The surface this nanobody covers is a helical face of a DUF2203 family protein from a Chloroflexota bacterium, where aromatic and aliphatic side chains lie among charged and polar ones. All structures and binding effects described here are computed predictions, not measurements.

Target: MREARLAAMPRHFSVEEANELLPELKVLLEQMLAARQRIVDGRKTWEPMMEKARGNGGGASGKQLFKDSDKIQVTLEQINEWGIIIKDVDTGLVDFPALRHGREVYLCWRLGEPHVEYWHEVDAGFAGRQPL

Starting nanobody: QVQLQESGGGLVQAGGSLRLSCAASGTIPRFYPMGWYRQAPGKEREFVATILYFGIPFYADSVKGRFTISRDNAKNTVYLQMNSLKPEDTAVYYCAVRKRLSLPPAYWGQGTQVTVSS

In silico complex, binder last:
Amino acid sequence: MREARLAAMPRHFSVEEANELLPELKVLLEQMLAARQRIVDGRKTWEPMMEKARGNGGGASGKQLFKDSDKIQVTLEQINEWGIIIKDVDTGLVDFPALRHGREVYLCWRLGEPHVEYWHEVDAGFAGRQPL
Amino acid sequence: QVQLQESGGGLVQAGGSLRLSCAASGTIPRFYPMGWYRQAPGKEREFVATILYFGIPFYADSVKGRFTISRDNAKNTVYLQMNSLKPEDTAVYYCAVRKRLSLPPAYWGQGTQVTVSS
Repeated sequence: MREARLAAMPRHFSVEEANELLPELKVLLEQMLAARQRIVDGRKTWEPMMEKARGNGGGASGKQLFKDSDKIQVTLEQINEWGIIIKDVDTGLVDFPALRHGREVYLCWRLGEPHVEYWHEVDAGFAGRQPL
Repeated sequence: QVQLQESGGGLVQAGGSLRLSCAASGTIPRFYPMGWYRQAPGKEREFVATILYFGIPFYADSVKGRFTISRDNAKNTVYLQMNSLKPEDTAVYYCAVRKRLSLPPAYWGQGTQVTVSS
């Protein structure tokens, strides 16, 4: 059942299903944010790499830029494949599509919160979230 | 079957400004880096700017400080604000999307003409 959940993530999450993903989701989000920060911190050295240059565009700094960029993109794709919607990267805010009384809503969770405790309408947002 | 549609080109005097837009179809994943290239007559196509999903921009030296790339992830749309335009900026500007920052563009728009007169 847990293997099937990873291979065929539901289009809609229960609160329990969302909470079971949080440990892994936290690790992914933290790794992604660290990679993003390394790109920001290294910007003075990587901007020339966007030209078509022979080789890998400047040695170790060029390789690290591409590794960090690829890490971010692979992480986004993995979270998206799980059916989780990334709403704000800087704060680690995500939504889990869910059903509430037969209609689609979003379960709302932000990095640092211990578990999923809020929901909001699909067209609302963090500001409109309500306790479960 | 157009996957990338540019708009906003035109004729402008030197020192002027233009804003280019490029809407990507829903079949192009929104996590992909988006950017702009340009090609002047008789020259090879050259990199102008690219922007990652998280808003991290990269610029060619020739446009840094004058051009600003931005994106609206909800609309899968990338913009290029071009200020302090010079005659040397005259070119066809192409929207482009990469599957990865490390790879060449996989998707290209049809291009929009920008002409800067003295």

Residues are numbered sequentially along each chain, not by an antibody scheme. Mutations are always in the binder, and each trial is compared with the baseline, the best design so far.

The first trial is F58G in CDR2, which in this model appears to leave the binder better at binding. F58 lies against the target's W46, M50 and L65, whereas glycine only grazes W46 and E47. Neighbours make new contacts: binder F47 with target E51, T50 with W46, and the Y59 backbone with E47. Although L101 loses target L65, removing the ring probably lets this region settle closer. F58G joins the baseline.

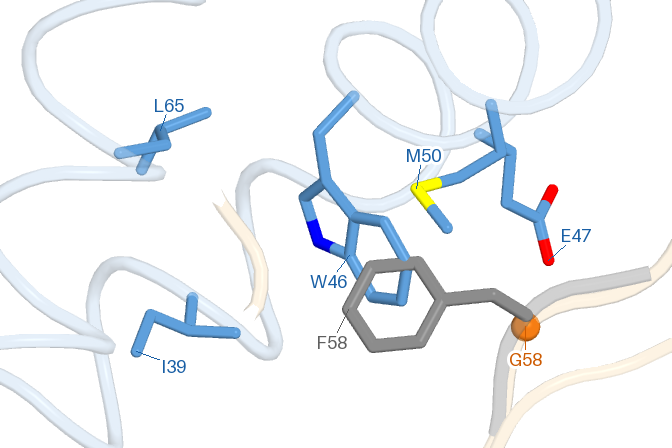
F58G beside target W46, E47 and M50, with the old side chain gray, the new one orange and target residues blue. These views use one predicted model apiece and draw its polar contacts as dashes; the text follows the consensus of the predictions, so the two can differ.

With Y53N/F54Y in CDR2, the predicted grip is no tighter or looser than before. N53 largely gives up the tyrosine's contact with target L76. Y54 keeps I72 and V89, trades R36 and L76 for I39, and hydrogen-bonds to S69. Gains and losses may cancel, and the baseline stands.

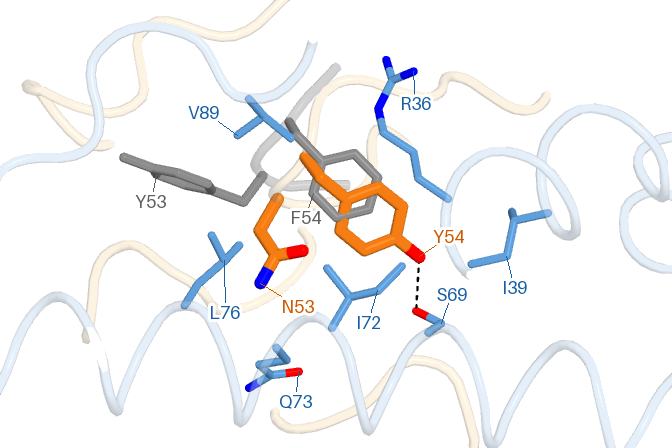
Y53N/F54Y near target I39, S69, I72, L76 and V89.

Modelled engagement of the target wanes with F31L/F54W. In CDR1, F31 rests on target L76, E77 and N80; leucine keeps L76 and adds a backbone hydrogen bond to Q73. The bulkier W54 reaches I86 but leaves R36 and I72, and binder K99 loses its bond to Q73. Either mutation could be responsible, and neither is kept.

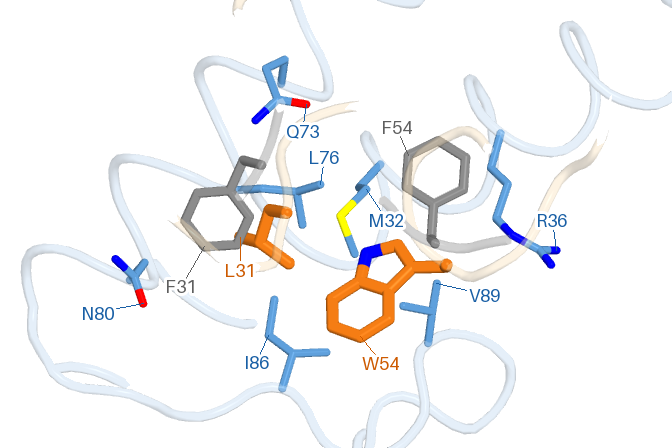
F31L/F54W near target R36, Q73, L76, N80 and I86.

F31Y appears to leave the binder no better or worse at binding in the model. The ring still covers target L76 and E77, though no longer N80. Binder Y53 gains a hydrogen bond to S69, while A60 and D61 lose E51. The added hydroxyl seems tolerated, but the baseline keeps F31.

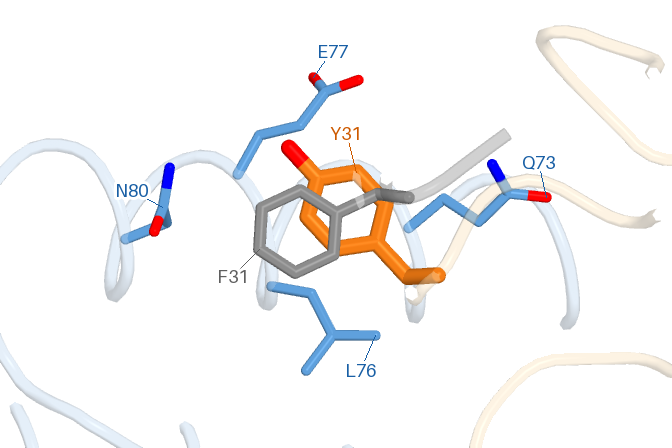
F31Y beside target L76, E77 and N80.

The F54V/L101V variant's computed grip matches the baseline's. V54 still meets target R36, I72 and V89, losing L76 but adding a backbone hydrogen bond to R36. In CDR3, V101 touches M50, F66 and S69 just as leucine does. Smaller nonpolar side chains seem sufficient here, but neither is carried forward.

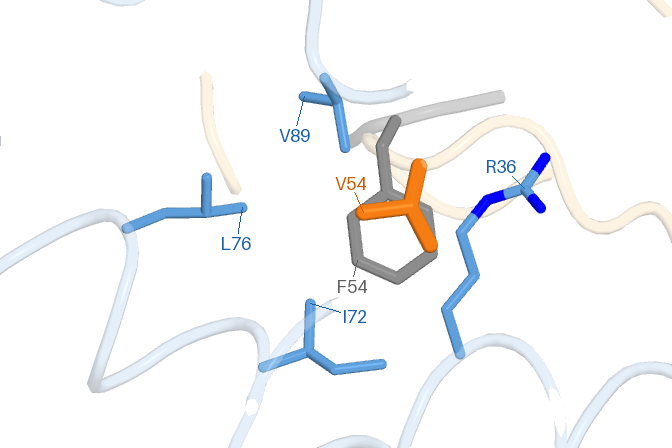
F54V beside target R36, I72, L76 and V89.

Predicted engagement persists unchanged with Y32L/R100K. Position 32 in CDR1 hardly reaches the target in either form. R100 in CDR3 lies along target D70 and Q73 and forms a salt bridge with E77; lysine pairs with D70 instead. One ion pair plausibly replaces the other, and the baseline stays.

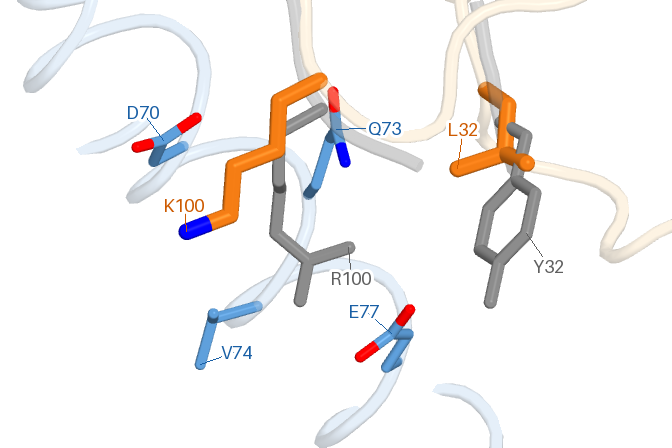
Y32L/R100K near target D70, Q73 and E77.

In this model, F31T/I56D seems to make binding neither better nor worse. T31 stays against target L76 and E77 and hydrogen-bonds to E77, while binder R100 loses its salt bridge there. In CDR2, I56 covers target R36, I39 and V40; aspartate keeps only R36, now through a salt bridge. New polar bonds may offset the lost packing. Neither mutation is adopted.

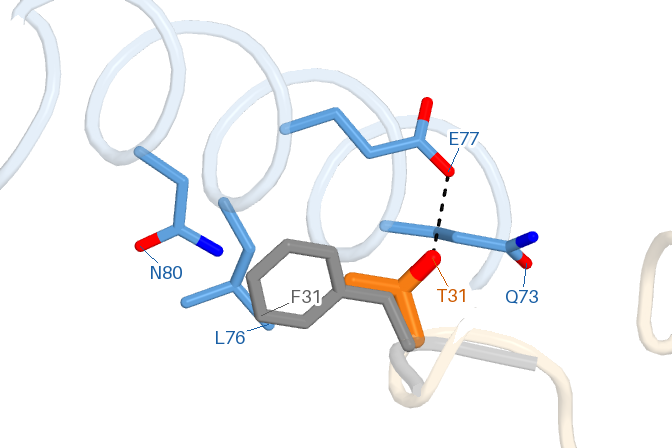
F31T beside target L76, E77 and N80.

The G58F/L101R variant's predicted grip is looser than before. The binder shifts on the target, and the restored ring meets target M50, N56 and F66 while binder F47 and T50 lose their hold around W46, M50 and E51. R101 exchanges leucine's packing for a salt bridge with D70. Crowding at 58 and charge at 101 may both contribute, and the pair is dropped.

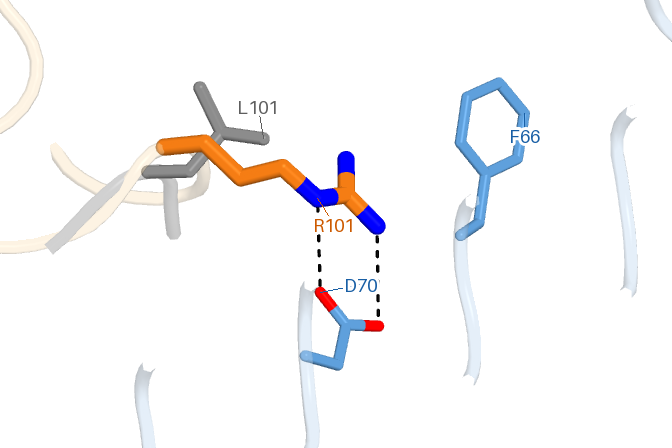
L101R near target F66 and D70, with the old binder laid onto the new pose.

With I56V/R100S, computed engagement holds steady. V56 retains target R36 and V40 but not I39. S100 only brushes D70 and Q73 and has no charge to pair with E77, and binder S102 loses its hydrogen bond to D70. The arginine's salt bridge therefore seems dispensable, though the baseline retains it.

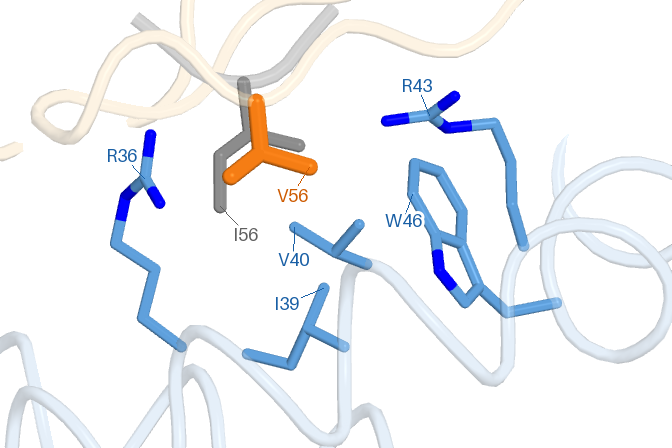
I56V beside target R36, I39 and V40.

Y32R/T50V appears to leave the binder better at binding in the model. R32 is peripheral, only skimming target Q73. In CDR2, V50 sits against W46 and M50, as threonine does. Replacing a hydroxyl with a methyl plausibly suits these nonpolar partners, while arginine might favour the acidic surroundings. The contacts do not settle which matters, and both enter the baseline.

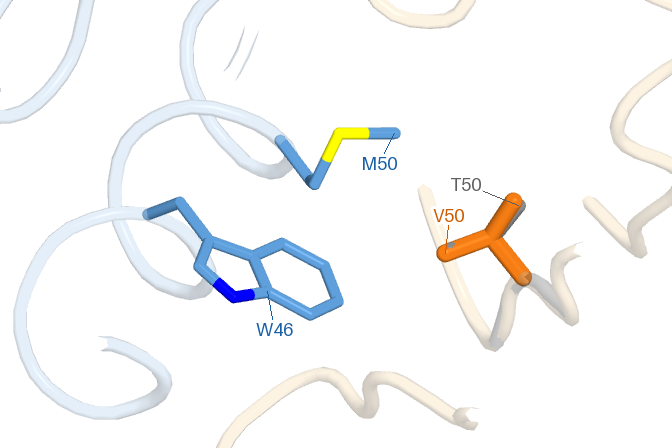
T50V against target W46 and M50.

The V50P variant's predicted grip is far looser. Proline keeps target M50 but loses W46, and binder L101 loses both M50 and a backbone hydrogen bond to D70. Lacking an amide hydrogen and restricting the backbone, proline may distort the strand that supports this patch. V50 stays.

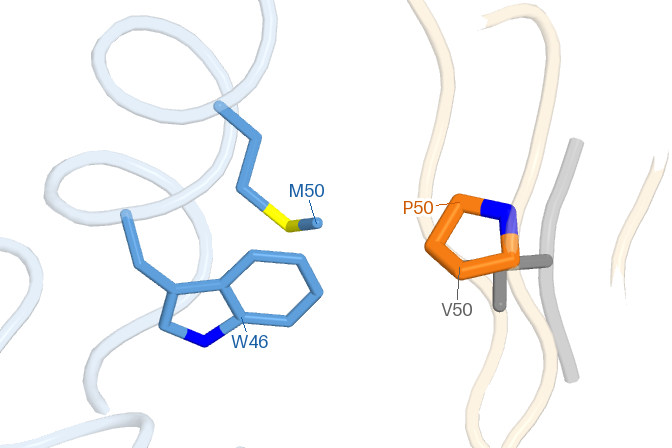
V50P beside target W46 and M50.

Modelled engagement wanes sharply with L101D. Leucine's packing against target M50, F66 and S69 disappears, and although the backbone bond to D70 survives, the new carboxylate sits near D70's own negative charge. The binder shifts, pulling its R30 and F31 off target N80. Lost nonpolar contact and repulsion are the likely causes, and L101 is retained.

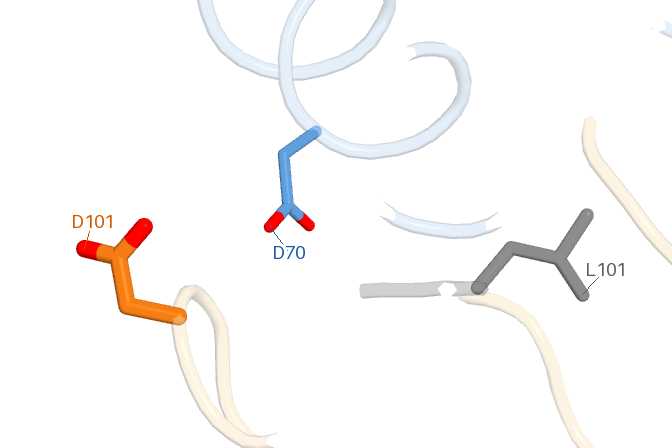
L101D near target D70, with the old binder laid onto the new pose.

In this model, F31N appears to leave the binder worse at binding. Asparagine makes only glancing contact with target L76, E77 and N80, and binder R30 loses its hydrogen bond to N80. Since the variants with tyrosine or threonine keep packing on L76 and E77 and hold level, that coverage probably matters more than aromaticity. F31 remains.

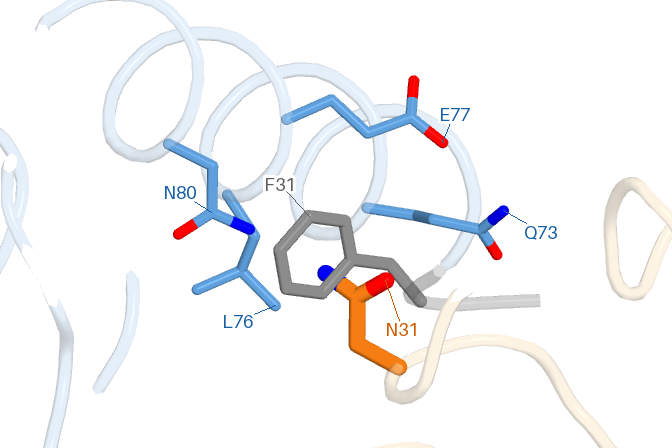
F31N beside target Q73, L76, E77 and N80.

The L52S/L101I variant's computed grip is much looser than before. In CDR2, L52 scarcely meets target I39 and S69, whereas serine hydrogen-bonds to S69. I101 keeps F66 and the backbone bond to D70 but loses M50 and S69. The binder moves, and its F47 leaves target M50 and E51. Valine's earlier tolerance at 101 argues against blaming branching alone, and L52 may help shape its loop. Both mutations are set aside.

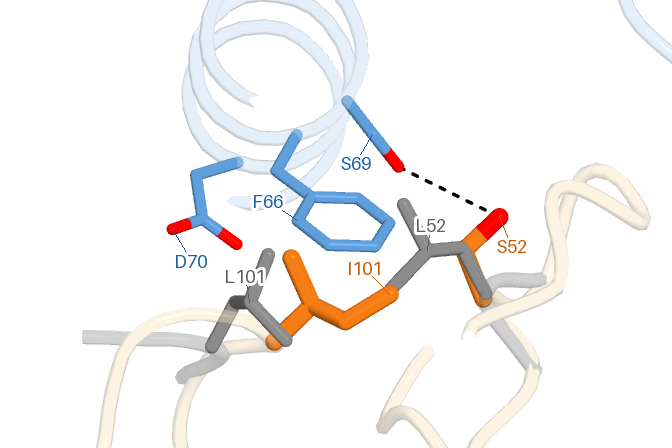
L52S/L101I near target F66, S69 and D70, with the old binder laid onto the new pose.

Predicted engagement is unchanged by Y59R in CDR2. Both residues hydrogen-bond to target E47 through the backbone, which probably explains why the side chain makes little difference. The baseline keeps Y59.

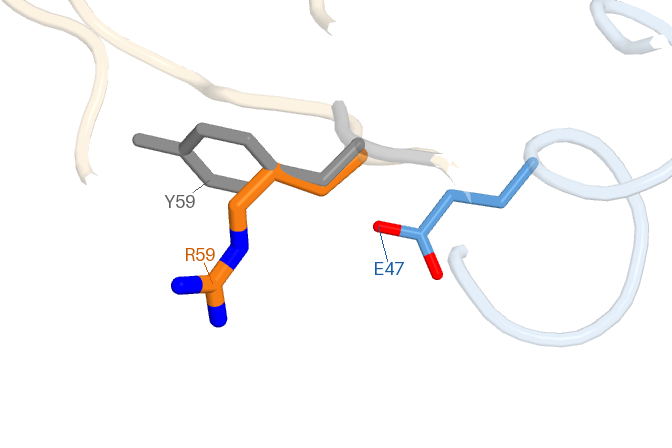
Y59R beside target E47.

The best design thus carries Y32R/T50V/F58G. It is predicted to bind far better than the starting nanobody, with moderate confidence in the modelled interface.

Final nanobody: QVQLQESGGGLVQAGGSLRLSCAASGTIPRFRPMGWYRQAPGKEREFVAVILYFGIPGYADSVKGRFTISRDNAKNTVYLQMNSLKPEDTAVYYCAVRKRLSLPPAYWGQGTQVTVSS

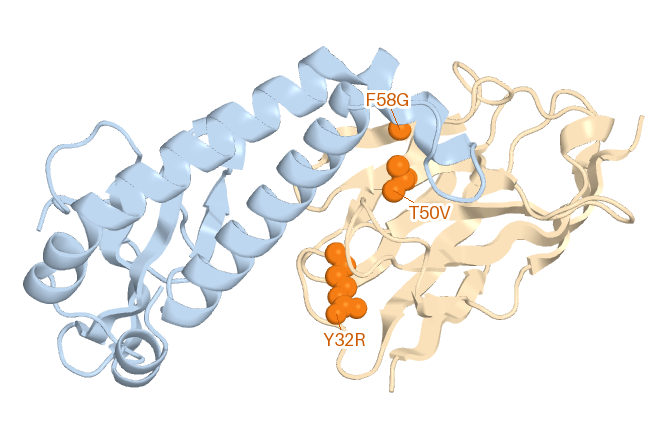
The final complex, with the target pale blue, the binder pale orange and side chains that differ from the start as orange spheres.

The predictions favour close nonpolar contact around the target's W46, M50 and F66. Binder F47, V50 and L101 supply it, with glycine at 58 apparently making room; V50's benefit is seen only together with R32. On target L76 and E77, position 31 is best served by a side chain that stays in contact, such as phenylalanine or tyrosine. F54 and I56 cover target R36, I39, V40 and I72, and each can give way to valine in the combinations tried. Backbone hydrogen bonds tie the binder to target R43, E47, E51, D70 and Q73, while the side chains at 59 and 100 appear flexible in identity.

The predictions disfavour proline at 50, aspartate at 101, asparagine at 31 and phenylalanine at 58. They also count against F31L/F54W, G58F/L101R and L52S/L101I as pairs. On this surface, a new salt bridge or hydrogen bond should not be expected to repay lost packing around M50.